Biochemist: Which surface of the target does the binder cover? The target is the ATP-dependent DNA helicase subunit of the bacterial Holliday junction resolvasome RuvABC, possibly one domain of it: MNPPTPSAANADFATTEAIAAITRITNGNFRLTTRLVDQIERVLEINQLSTVTKEVVEAARENLVIGIM
The binder is a nanobody, numbered sequentially along the chain, and it starts as: QVQLVESGGGLVQPGGRLRLSCAASGFTFFILIMQWYRQSPGTERELVAAIVLATGTTDYGDSVKGRFTISRDNAKTTVYLEMNSLKPEDTATYYCSARHFMRNYWGRGTQVTVSS

The predicted pose of the binder on its target:
Amino acid sequence: MNPPTPSAANADFATTEAIAAITRITNGNFRLTTRLVDQIERVLEINQLSTVTKEVVEAARENLVIGIM
Amino acid sequence: QVQLVESGGGLVQPGGRLRLSCAASGFTFFILIMQWYRQSPGTERELVAAIVLATGTTDYGDSVKGRFTISRDNAKTTVYLEMNSLKPEDTATYYCSARHFMRNYWGRGTQVTVSS
Repeated sequence: MNPPTPSAANADFATTEAIAAITRITNGNFRLTTRLVDQIERVLEINQLSTVTKEVVEAARENLVIGIM
Repeated sequence: QVQLVESGGGLVQPGGRLRLSCAASGFTFFILIMQWYRQSPGTERELVAAIVLATGTTDYGDSVKGRFTISRDNAKTTVYLEMNSLKPEDTATYYCSARHFMRNYWGRGTQVTVSS
């Protein structure tokens, strides 16, 4: 896990695999993407993580499914 | 401290074009949803365009579809609004907004005036 970087550019915080996973899950749907991003942020905050990995995205997706139900 | 700074507003003739910029700074984590809103005196703020910076996924208000394009430069944490085929009804103060960790942040706005 990388520590948080002060004033980092957006391109430095998400892996290519994470971005691909977000795109695959949401299929370009803006509202679903927004909801997934909200959950990604929650996962990062709760676990004190600074990098959006594929694992973070998948955890966020699971939270969406539970919240929808 | 999060800061959003808009620029690029001005006076332009009908049918003209402008490019607005919004630079974001002070974020310690990324994944921002950035948006452009506009407001004329006596009206509510209206969504113009939105983008998810991580994926480039966009959304547009109905009144600007086909004329305006939102884009991003993630290395600079900056979004742009390309405004084409401008009409007098596009006259407004344009505000940049960011949603970050479920908080909404606002810039001070930049004025766009479309007039003969």

Structural biologist: It covers a mostly helical face. The target's F13, I22, F30, V37 and V52 form greasy patches, while D38, E41, R42 and E45 add charge. At the start, the binder's CDR1 and CDR2 lie mainly on the greasy part. In CDR3, R99 forms a salt bridge with the target's D38, and the backbone of F101 hydrogen-bonds to the target's E41. Structures and shifts in binding alike are computed here, not measured. All changes are in the binder, and the residues they touch are the target's.

Biochemist: The first trial makes T28R/F29Y/I33V in CDR1 and R99L in CDR3. Is it expected to increase the affinity of the binder for the target?

Structural biologist: No; a large decrease is expected, so the starting design remains the incumbent. Before the change, T28 grazes F13, F29 rests on S50, I33 sits among F30, T34 and V37, and R99 pairs with D38. Afterwards the model gives no trustworthy placement. Leucine cannot pair with acidic D38, which may contribute, but four changes came together.

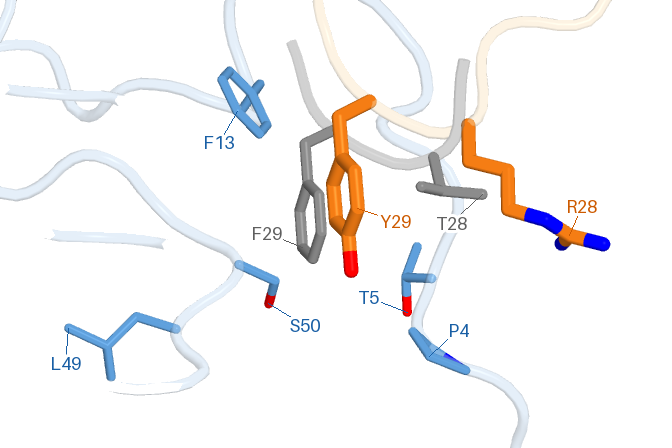
Close-up of F29Y and T28R near the target's P4, T5, F13, L49 and S50, with the old side chains gray, the new ones orange and the target's residues blue. Dashes in these pictures mark polar contacts in a single prediction; a bond that most other predictions lack is treated as absent in the text.

Biochemist: Next, T55I in CDR2 with F101L in CDR3. In which direction does T55I/F101L push binding?

Structural biologist: Downward, by prediction, and plainly so; the incumbent stays. I55 keeps the contact with I22 and adds T33. L101 keeps its backbone hydrogen bond to E41 but loses E45. The binder also shifts, and T57 loses G28. These mixed contacts don't settle which change is to blame.

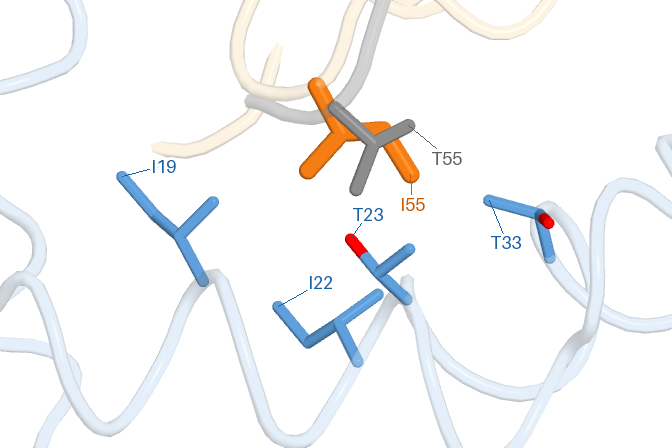
Close-up of T55I near the target's I19, I22, T23 and T33.

Biochemist: Now L32G in CDR1, I51T/D59T in CDR2 and F101W in CDR3. Could you let me know whether L32G/I51T/D59T/F101W is likely to hurt the interaction with the target?

Structural biologist: Yes, it likely hurts it, and badly; the incumbent stays. Yet W101 keeps the E41 backbone bond and the E45 contact, adds R42, and gains a hydrogen bond to E45. T51 still grazes F30 and T59 still rests on it. L32 had no steady contact, and G32 only brushes V37 and E41. The pose shifts, but the contacts don't explain so large a drop.

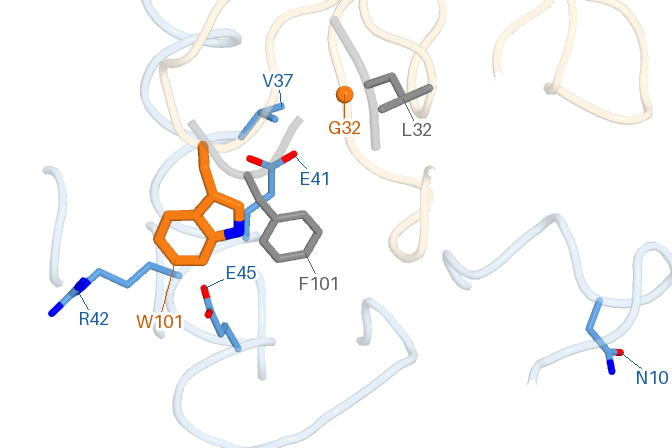
Close-up of F101W and L32G near the target's N10, V37, E41, R42 and E45.

Biochemist: The following trial takes F30P in CDR1, A54I/T57I in CDR2 and H100L in CDR3. Would F30P/A54I/T57I/H100L disrupt binding to the target?

Structural biologist: No, it is predicted to enhance binding, so all four changes carry forward. I54 replaces a light touch on I19 with firm contacts to F13, A14 and I22. I57 keeps G28 and F30 and adds T33. P30 gives up N10 but holds F13 and gains L44, while L100 still grazes E41. As the pose shifts, L32 gains V37 and I31 loses V37 and V52. Larger greasy side chains in CDR2 probably suit this greasy patch, though the trial doesn't isolate them.

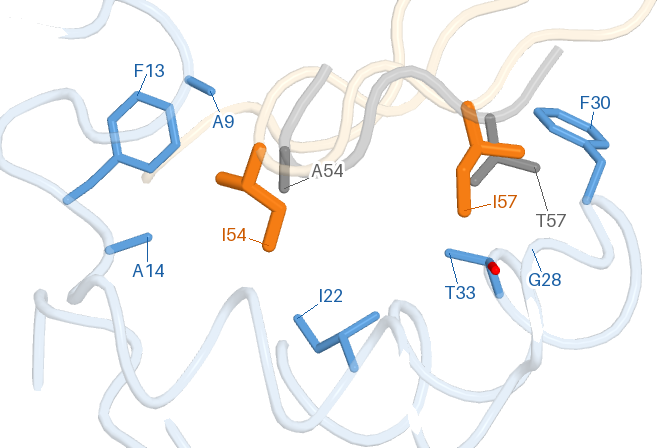
Close-up of T57I and A54I near the target's A9, F13, A14, I22, G28, F30 and T33.

Biochemist: On that incumbent, we try P30Y in CDR1, I54F/D59W in CDR2 and F101Y in CDR3. How do you rate P30Y/I54F/D59W/F101Y: positive, negative or null for affinity?

Structural biologist: Strongly negative, most likely, so the incumbent stays. Y30 touches P4, P6 and F13 but loses L44. F54 keeps its three contacts and adds V37, W59 stays on F30, and Y101 adds a hydrogen bond to E45. Elsewhere L32 gains E41, T55 gains I19 and R99 gains T34. But V52 loses T33, and I57 loses both G28 and F30. The bulkier rings may be displacing their neighbors.

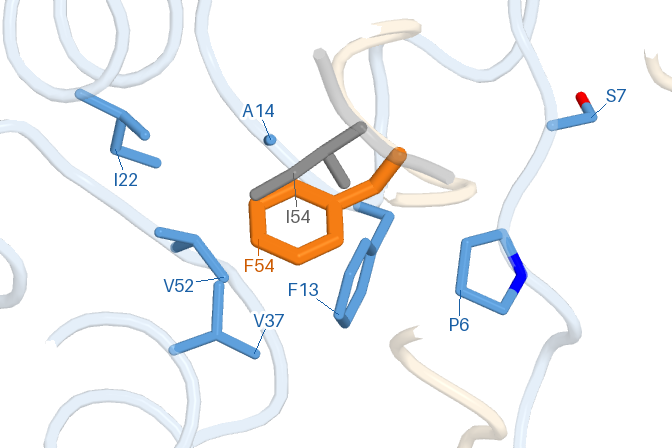
Close-up of I54F near the target's P6, S7, F13, A14, I22, V37 and V52.

Biochemist: Then I33W in CDR1 and R99H in CDR3. Is I33W/R99H expected to increase affinity?

Structural biologist: No; a large decrease is expected, and the incumbent stays. W33 keeps T34 but loses V37. H99 replaces the salt bridge to D38 with a hydrogen bond, probably a weaker tie because histidine is often uncharged. The pose shifts, and L32 gains E41.

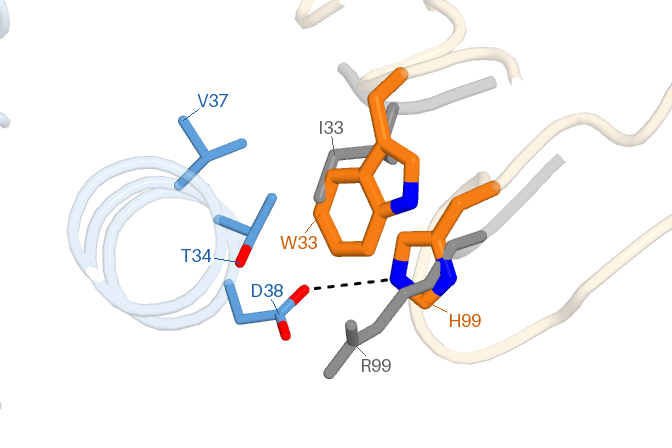
Close-up of I33W and R99H near the target's T34, V37 and D38.

Biochemist: Next come I31T in CDR1, T55G/I57V in CDR2 and F101L in CDR3. Which way does I31T/T55G/I57V/F101L push binding?

Structural biologist: Downward, by a plain margin in the predictions; the incumbent stays. T31 does well on paper, going from a light touch on F13 to V37, I40 and E41, with a hydrogen bond to E41. V57 keeps all of I57's contacts. But G55 loses I22 and only grazes D12 and I19, L101 loses E45, and L32 loses V37 as the pose shifts. Glycine's missing side chain may leave a gap by I22.

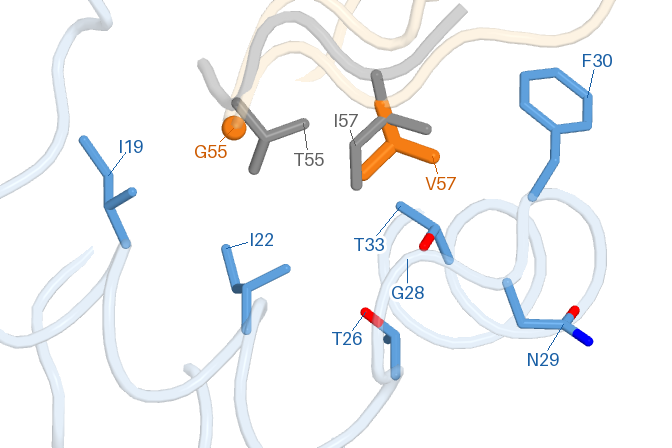
Close-up of I57V and T55G near the target's I19, I22, T26, G28, N29, F30 and T33.

Biochemist: Now I57Q in CDR2 with L100Q/F101L/M102E in CDR3. Is I57Q/L100Q/F101L/M102E likely to hurt the interaction?

Structural biologist: No, the predicted interaction stays about the same, and the incumbent is kept. Q57 gains a hydrogen bond to T33 but loses G28 and F30. Q100 grazes E41 as L100 did, and L101 keeps every contact of F101. F29 gains E41. E102 puts a negative charge near D38, where M102 had packed; that is probably a cost, offset by something the trial can't single out.

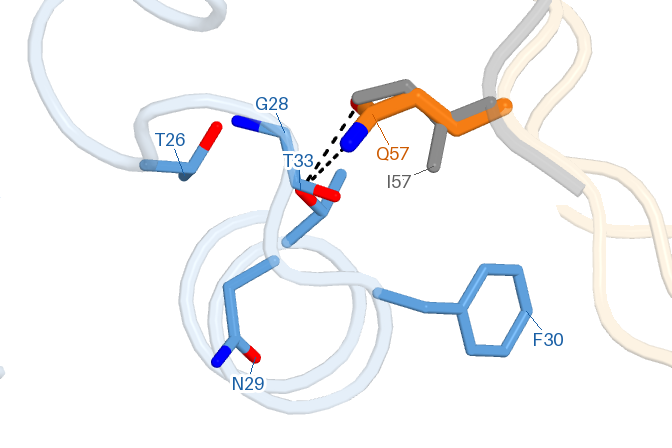
Close-up of I57Q near the target's T26, G28, N29, F30 and T33.

Biochemist: Another set: I51W/T55Y in CDR2 and L100Y/F101H in CDR3. Would I51W/T55Y/L100Y/F101H disrupt binding to the target?

Structural biologist: Yes, severe disruption is predicted, and the incumbent stays. I51 had grazed F30, T55 had sat on I22, L100 had brushed E41, and F101 had held E41 and E45. The new version has no dependable pose. Several large rings at once may be too much to fit, but no single change can be blamed.

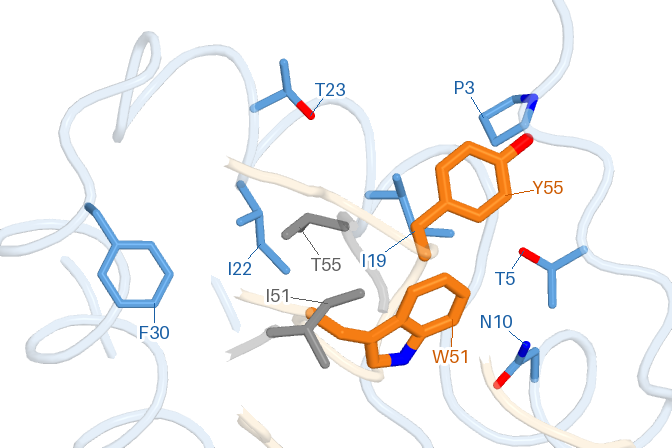
Close-up of T55Y and I51W near the target's P3, T5, N10, I19, I22, T23 and F30.

Biochemist: What about L32H in CDR1 with A50L in CDR2? Please rate L32H/A50L as positive, negative or null.

Structural biologist: Strongly negative, most likely; the incumbent stays. L32 had nestled against F13 and V37, and A50 against F30. Again the model can't place the binder reliably. Polar histidine probably suits that greasy spot poorly, though A50L may share the blame.

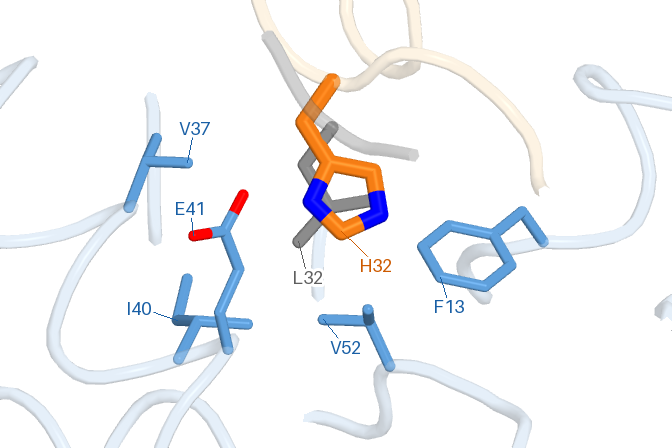
Close-up of L32H near the target's F13, V37, I40, E41 and V52.

Biochemist: Next, I31V in CDR1 with L100Q/F101L/M102R in CDR3. Is I31V/L100Q/F101L/M102R expected to increase affinity?

Structural biologist: Yes, a plain increase is expected, and all four changes carry forward. R102 turns M102's packing on D38 into a salt bridge. L101 keeps the backbone bond to E41 and the E45 contact, and adds R42. V31 and Q100 touch the target only lightly, as their predecessors did. A positive charge facing acidic D38 is the likeliest help, but it isn't tested alone.

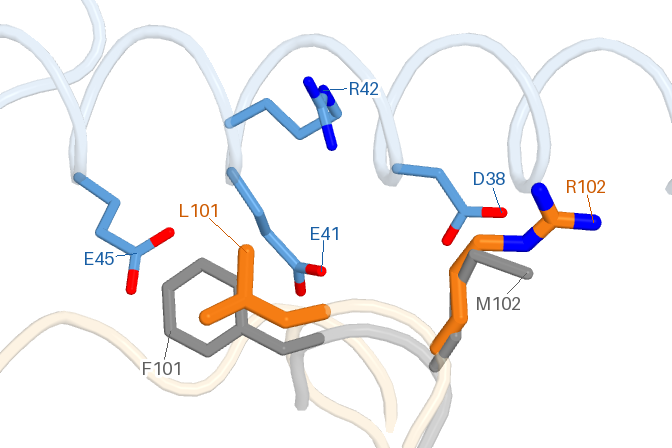
Close-up of F101L and M102R near the target's D38, E41, R42 and E45.

Biochemist: With that as the incumbent, L32A in CDR1 and R99G in CDR3. In which direction does L32A/R99G push binding?

Structural biologist: Sharply downward, by prediction, so the incumbent stays. A32 keeps V37 but loses F13. G99 loses the salt bridge to D38 and merely brushes E41. The pose shifts and I33 loses V37. Both changes remove side chain that was in use, which probably explains the fall, though not how it divides.

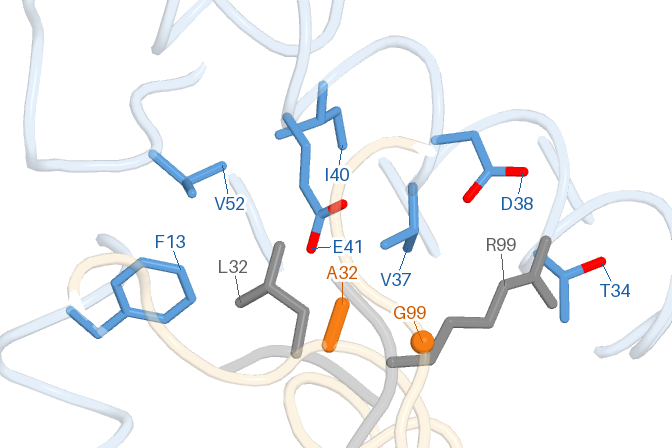
Close-up of L32A and R99G near the target's F13, T34, V37, D38, I40, E41 and V52.

Biochemist: Then L53D in CDR2 and L101V in CDR3. Is L53D/L101V likely to hurt the interaction with the target?

Structural biologist: Yes, it likely hurts it a great deal; the incumbent stays. V101 keeps the backbone bond to E41 and the R42 contact, swapping E45 for D38. D53 grazes N10 where L53 had grazed F13. The pose shifts, but such modest differences don't account for the size of the drop.

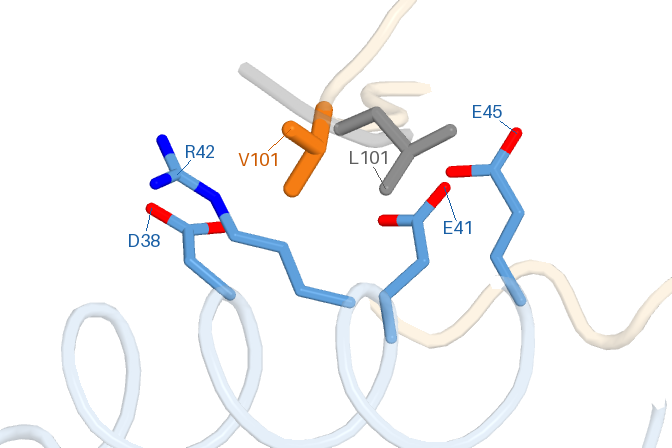
Close-up of L101V near the target's D38, E41, R42 and E45.

Biochemist: Now F29I in CDR1 and V52I in CDR2. Would F29I/V52I disrupt binding?

Structural biologist: No, it is predicted to enhance binding plainly, and both changes carry forward. I29 leaves E41 for L44 and E45, while I52 keeps V52's contacts with F30 and T33. A greasy side chain beside L44 is a sensible match, but the two changes aren't separated.

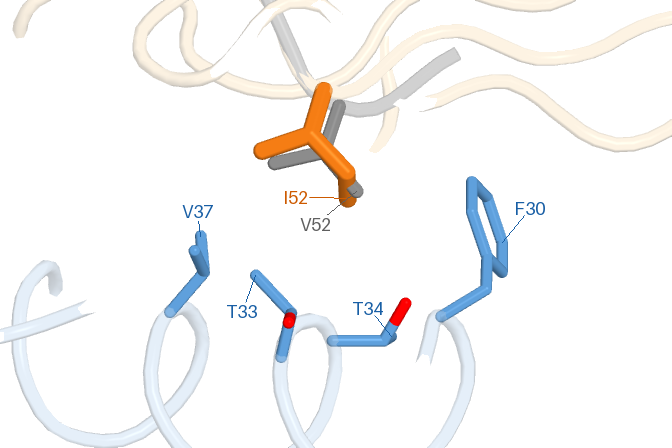
Close-up of V52I near the target's F30, T33, T34 and V37.

Biochemist: On the new incumbent, I33V in CDR1 with I52S/I57L/D59S in CDR2. How do you rate I33V/I52S/I57L/D59S?

Structural biologist: Null, most likely, so the incumbent is kept. V33 trades T34 for F30 and holds V37. S52 only grazes F30 and T33, L57 swaps T33 for G28, and S59 stays on F30. I54 gains I19 and loses A14. Small gains and losses seem to cancel.

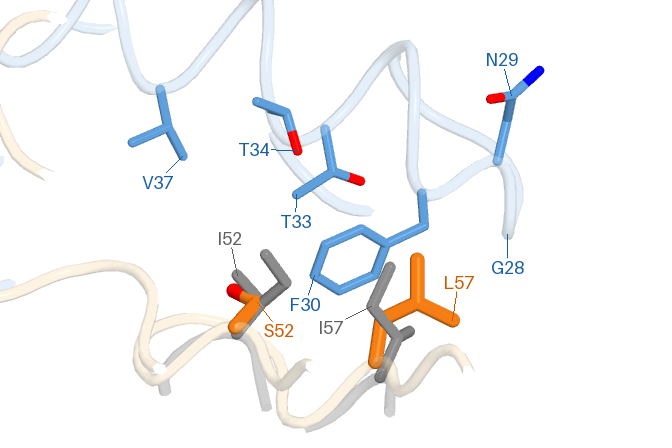
Close-up of I57L and I52S near the target's G28, N29, F30, T33, T34 and V37.

Biochemist: Next, I29K/L32F/I33V in CDR1 and I54V in CDR2. Is I29K/L32F/I33V/I54V expected to increase affinity?

Structural biologist: No; a large decrease is expected, and the incumbent stays. K29 gains a salt bridge with E45 but loses L44. F32 adds I40 and E41. Against that, V33 loses its steady contacts, V54 keeps only I22, P30 loses L44 and S50, and L101 loses R42. The new charge pair apparently doesn't repay the lost greasy contact.

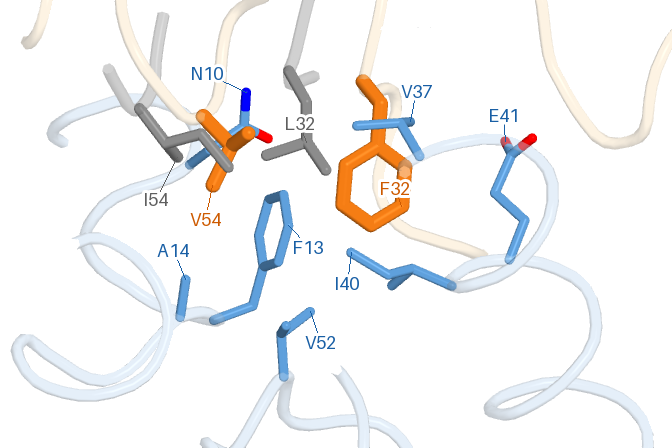
Close-up of L32F and I54V near the target's N10, F13, A14, V37, I40, E41 and V52.

Biochemist: Then I29K in CDR1 with R99H/Q100N/L101R in CDR3. Which way does I29K/R99H/Q100N/L101R push binding?

Structural biologist: Far downward, by prediction; the incumbent stays. K29 now only skims L44, E45 and nearby residues. H99 has a hydrogen bond to D38 instead of a salt bridge, and N100 still grazes E41. R101 keeps the backbone bond to E41 and gains a salt bridge with E45, but sits near like-charged R42. R102 leaves D38 for E45, and L32 loses V52. Weaker pairing at D38 is a likely part of the cost.

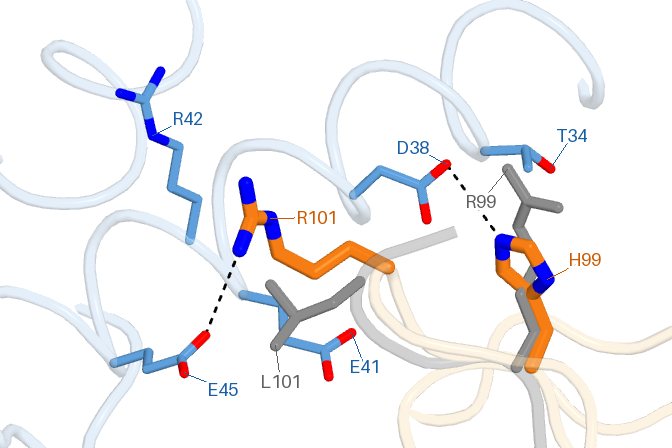
Close-up of L101R and R99H near the target's T34, D38, E41, R42 and E45.

Biochemist: Now I29S/V31A/I33M in CDR1 and I54L in CDR2. Is I29S/V31A/I33M/I54L likely to hurt the interaction?

Structural biologist: Yes, it likely hurts it severely, and the incumbent stays. S29 loses L44 and E45 entirely. M33 swaps T34 and V37 for F30, and L54 only skims A14, I19 and I22. A31 gains E41, but as the pose shifts P30 loses S50, L32 loses V52 and L101 loses R42. Small, polar serine probably can't replace isoleucine beside L44.

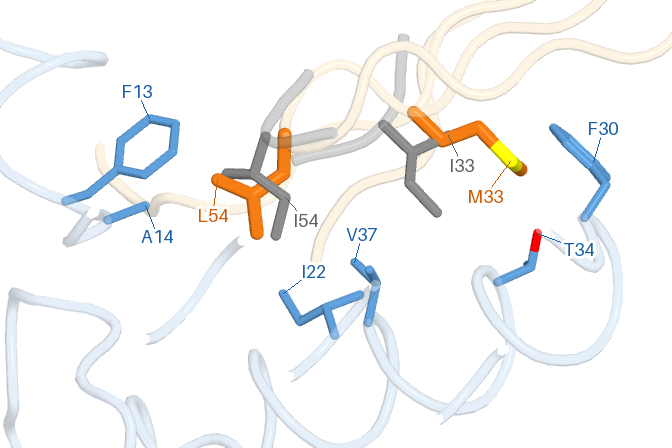
Close-up of I54L and I33M near the target's F13, A14, I22, F30, T34 and V37.

Biochemist: And I33N in CDR1 with L53S in CDR2: would I33N/L53S disrupt binding?

Structural biologist: Yes, a plain loss is predicted, so the incumbent stays. N33 merely brushes T34 and loses V37, while S53 grazes F13 just as L53 did. I29 trades L44 and E45 for E41, L32 loses V52, and I52 gains T34. Polar asparagine is probably a poor match for V37.

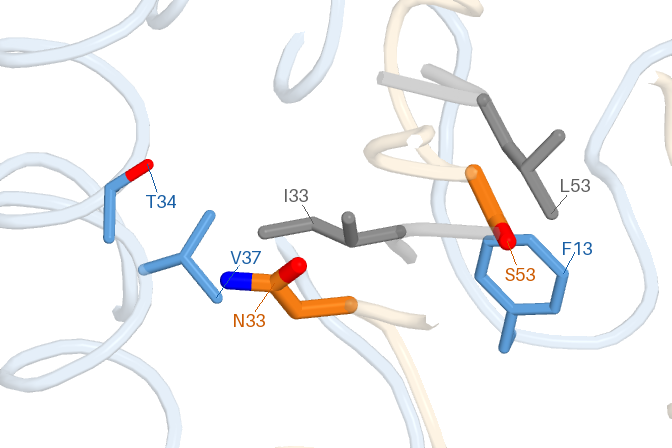
Close-up of I33N and L53S near the target's F13, T34 and V37.

Biochemist: So which design stands as the overall best?

Structural biologist: The incumbent from F29I/V52I, predicted to bind far better than the start, with a confidently modelled interface: QVQLVESGGGLVQPGGRLRLSCAASGFTIPVLIMQWYRQSPGTERELVAAIILITGITDYGDSVKGRFTISRDNAKTTVYLEMNSLKPEDTATYYCSARQLRRNYWGRGTQVTVSS

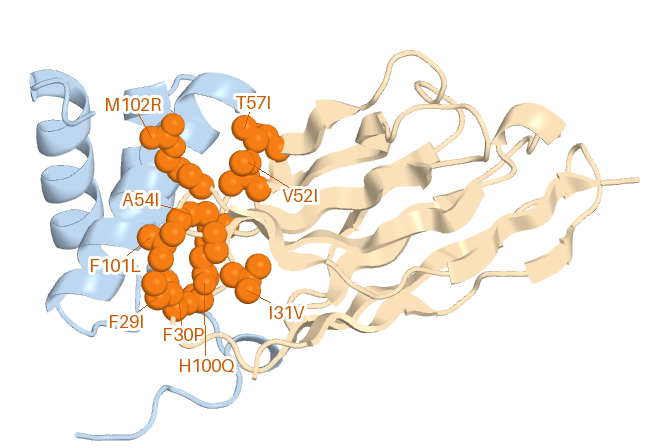
The whole final complex, with the target pale blue, the binder pale orange, and the side chains that differ from the start shown as orange spheres.

Biochemist: What, then, does this target want from a binder?

Structural biologist: The predictions favor greasy, well-fitted side chains in CDR1 and CDR2, and positive charge in CDR3.

In CDR1, isoleucine at 29 sits by L44 and E45; lysine and serine there appear only in losing sets. Proline at 30 touches F13, L44 and S50. Leucine at 32 reaches F13, V37 and V52, and every set replacing it falls far. Isoleucine at 33 holds T34 and V37; valine gives mixed results, while tryptophan, methionine and asparagine come only with losses.

In CDR2, isoleucine at 54 fills the space by F13, A14 and I22, and phenylalanine, valine and leucine all appear in much weaker sets. Threonine at 55 on I22 is best left alone. Positions 52 and 57 favor isoleucine by F30 and T33 but look more forgiving, since serine at 52 and glutamine or leucine at 57 occur in sets that break even.

In CDR3, keep R99 for D38: leucine, histidine and glycine there all come with large predicted losses. Arginine at 102 adds positive charge near D38. Leucine at 101 works with its backbone bond to E41, but that bond isn't enough, since several losing variants keep it.

Avoid crowding in large rings, or trading greasy contacts for polar ones. Most changes came in groups, so treat each single-position lesson as a lead, not a proof.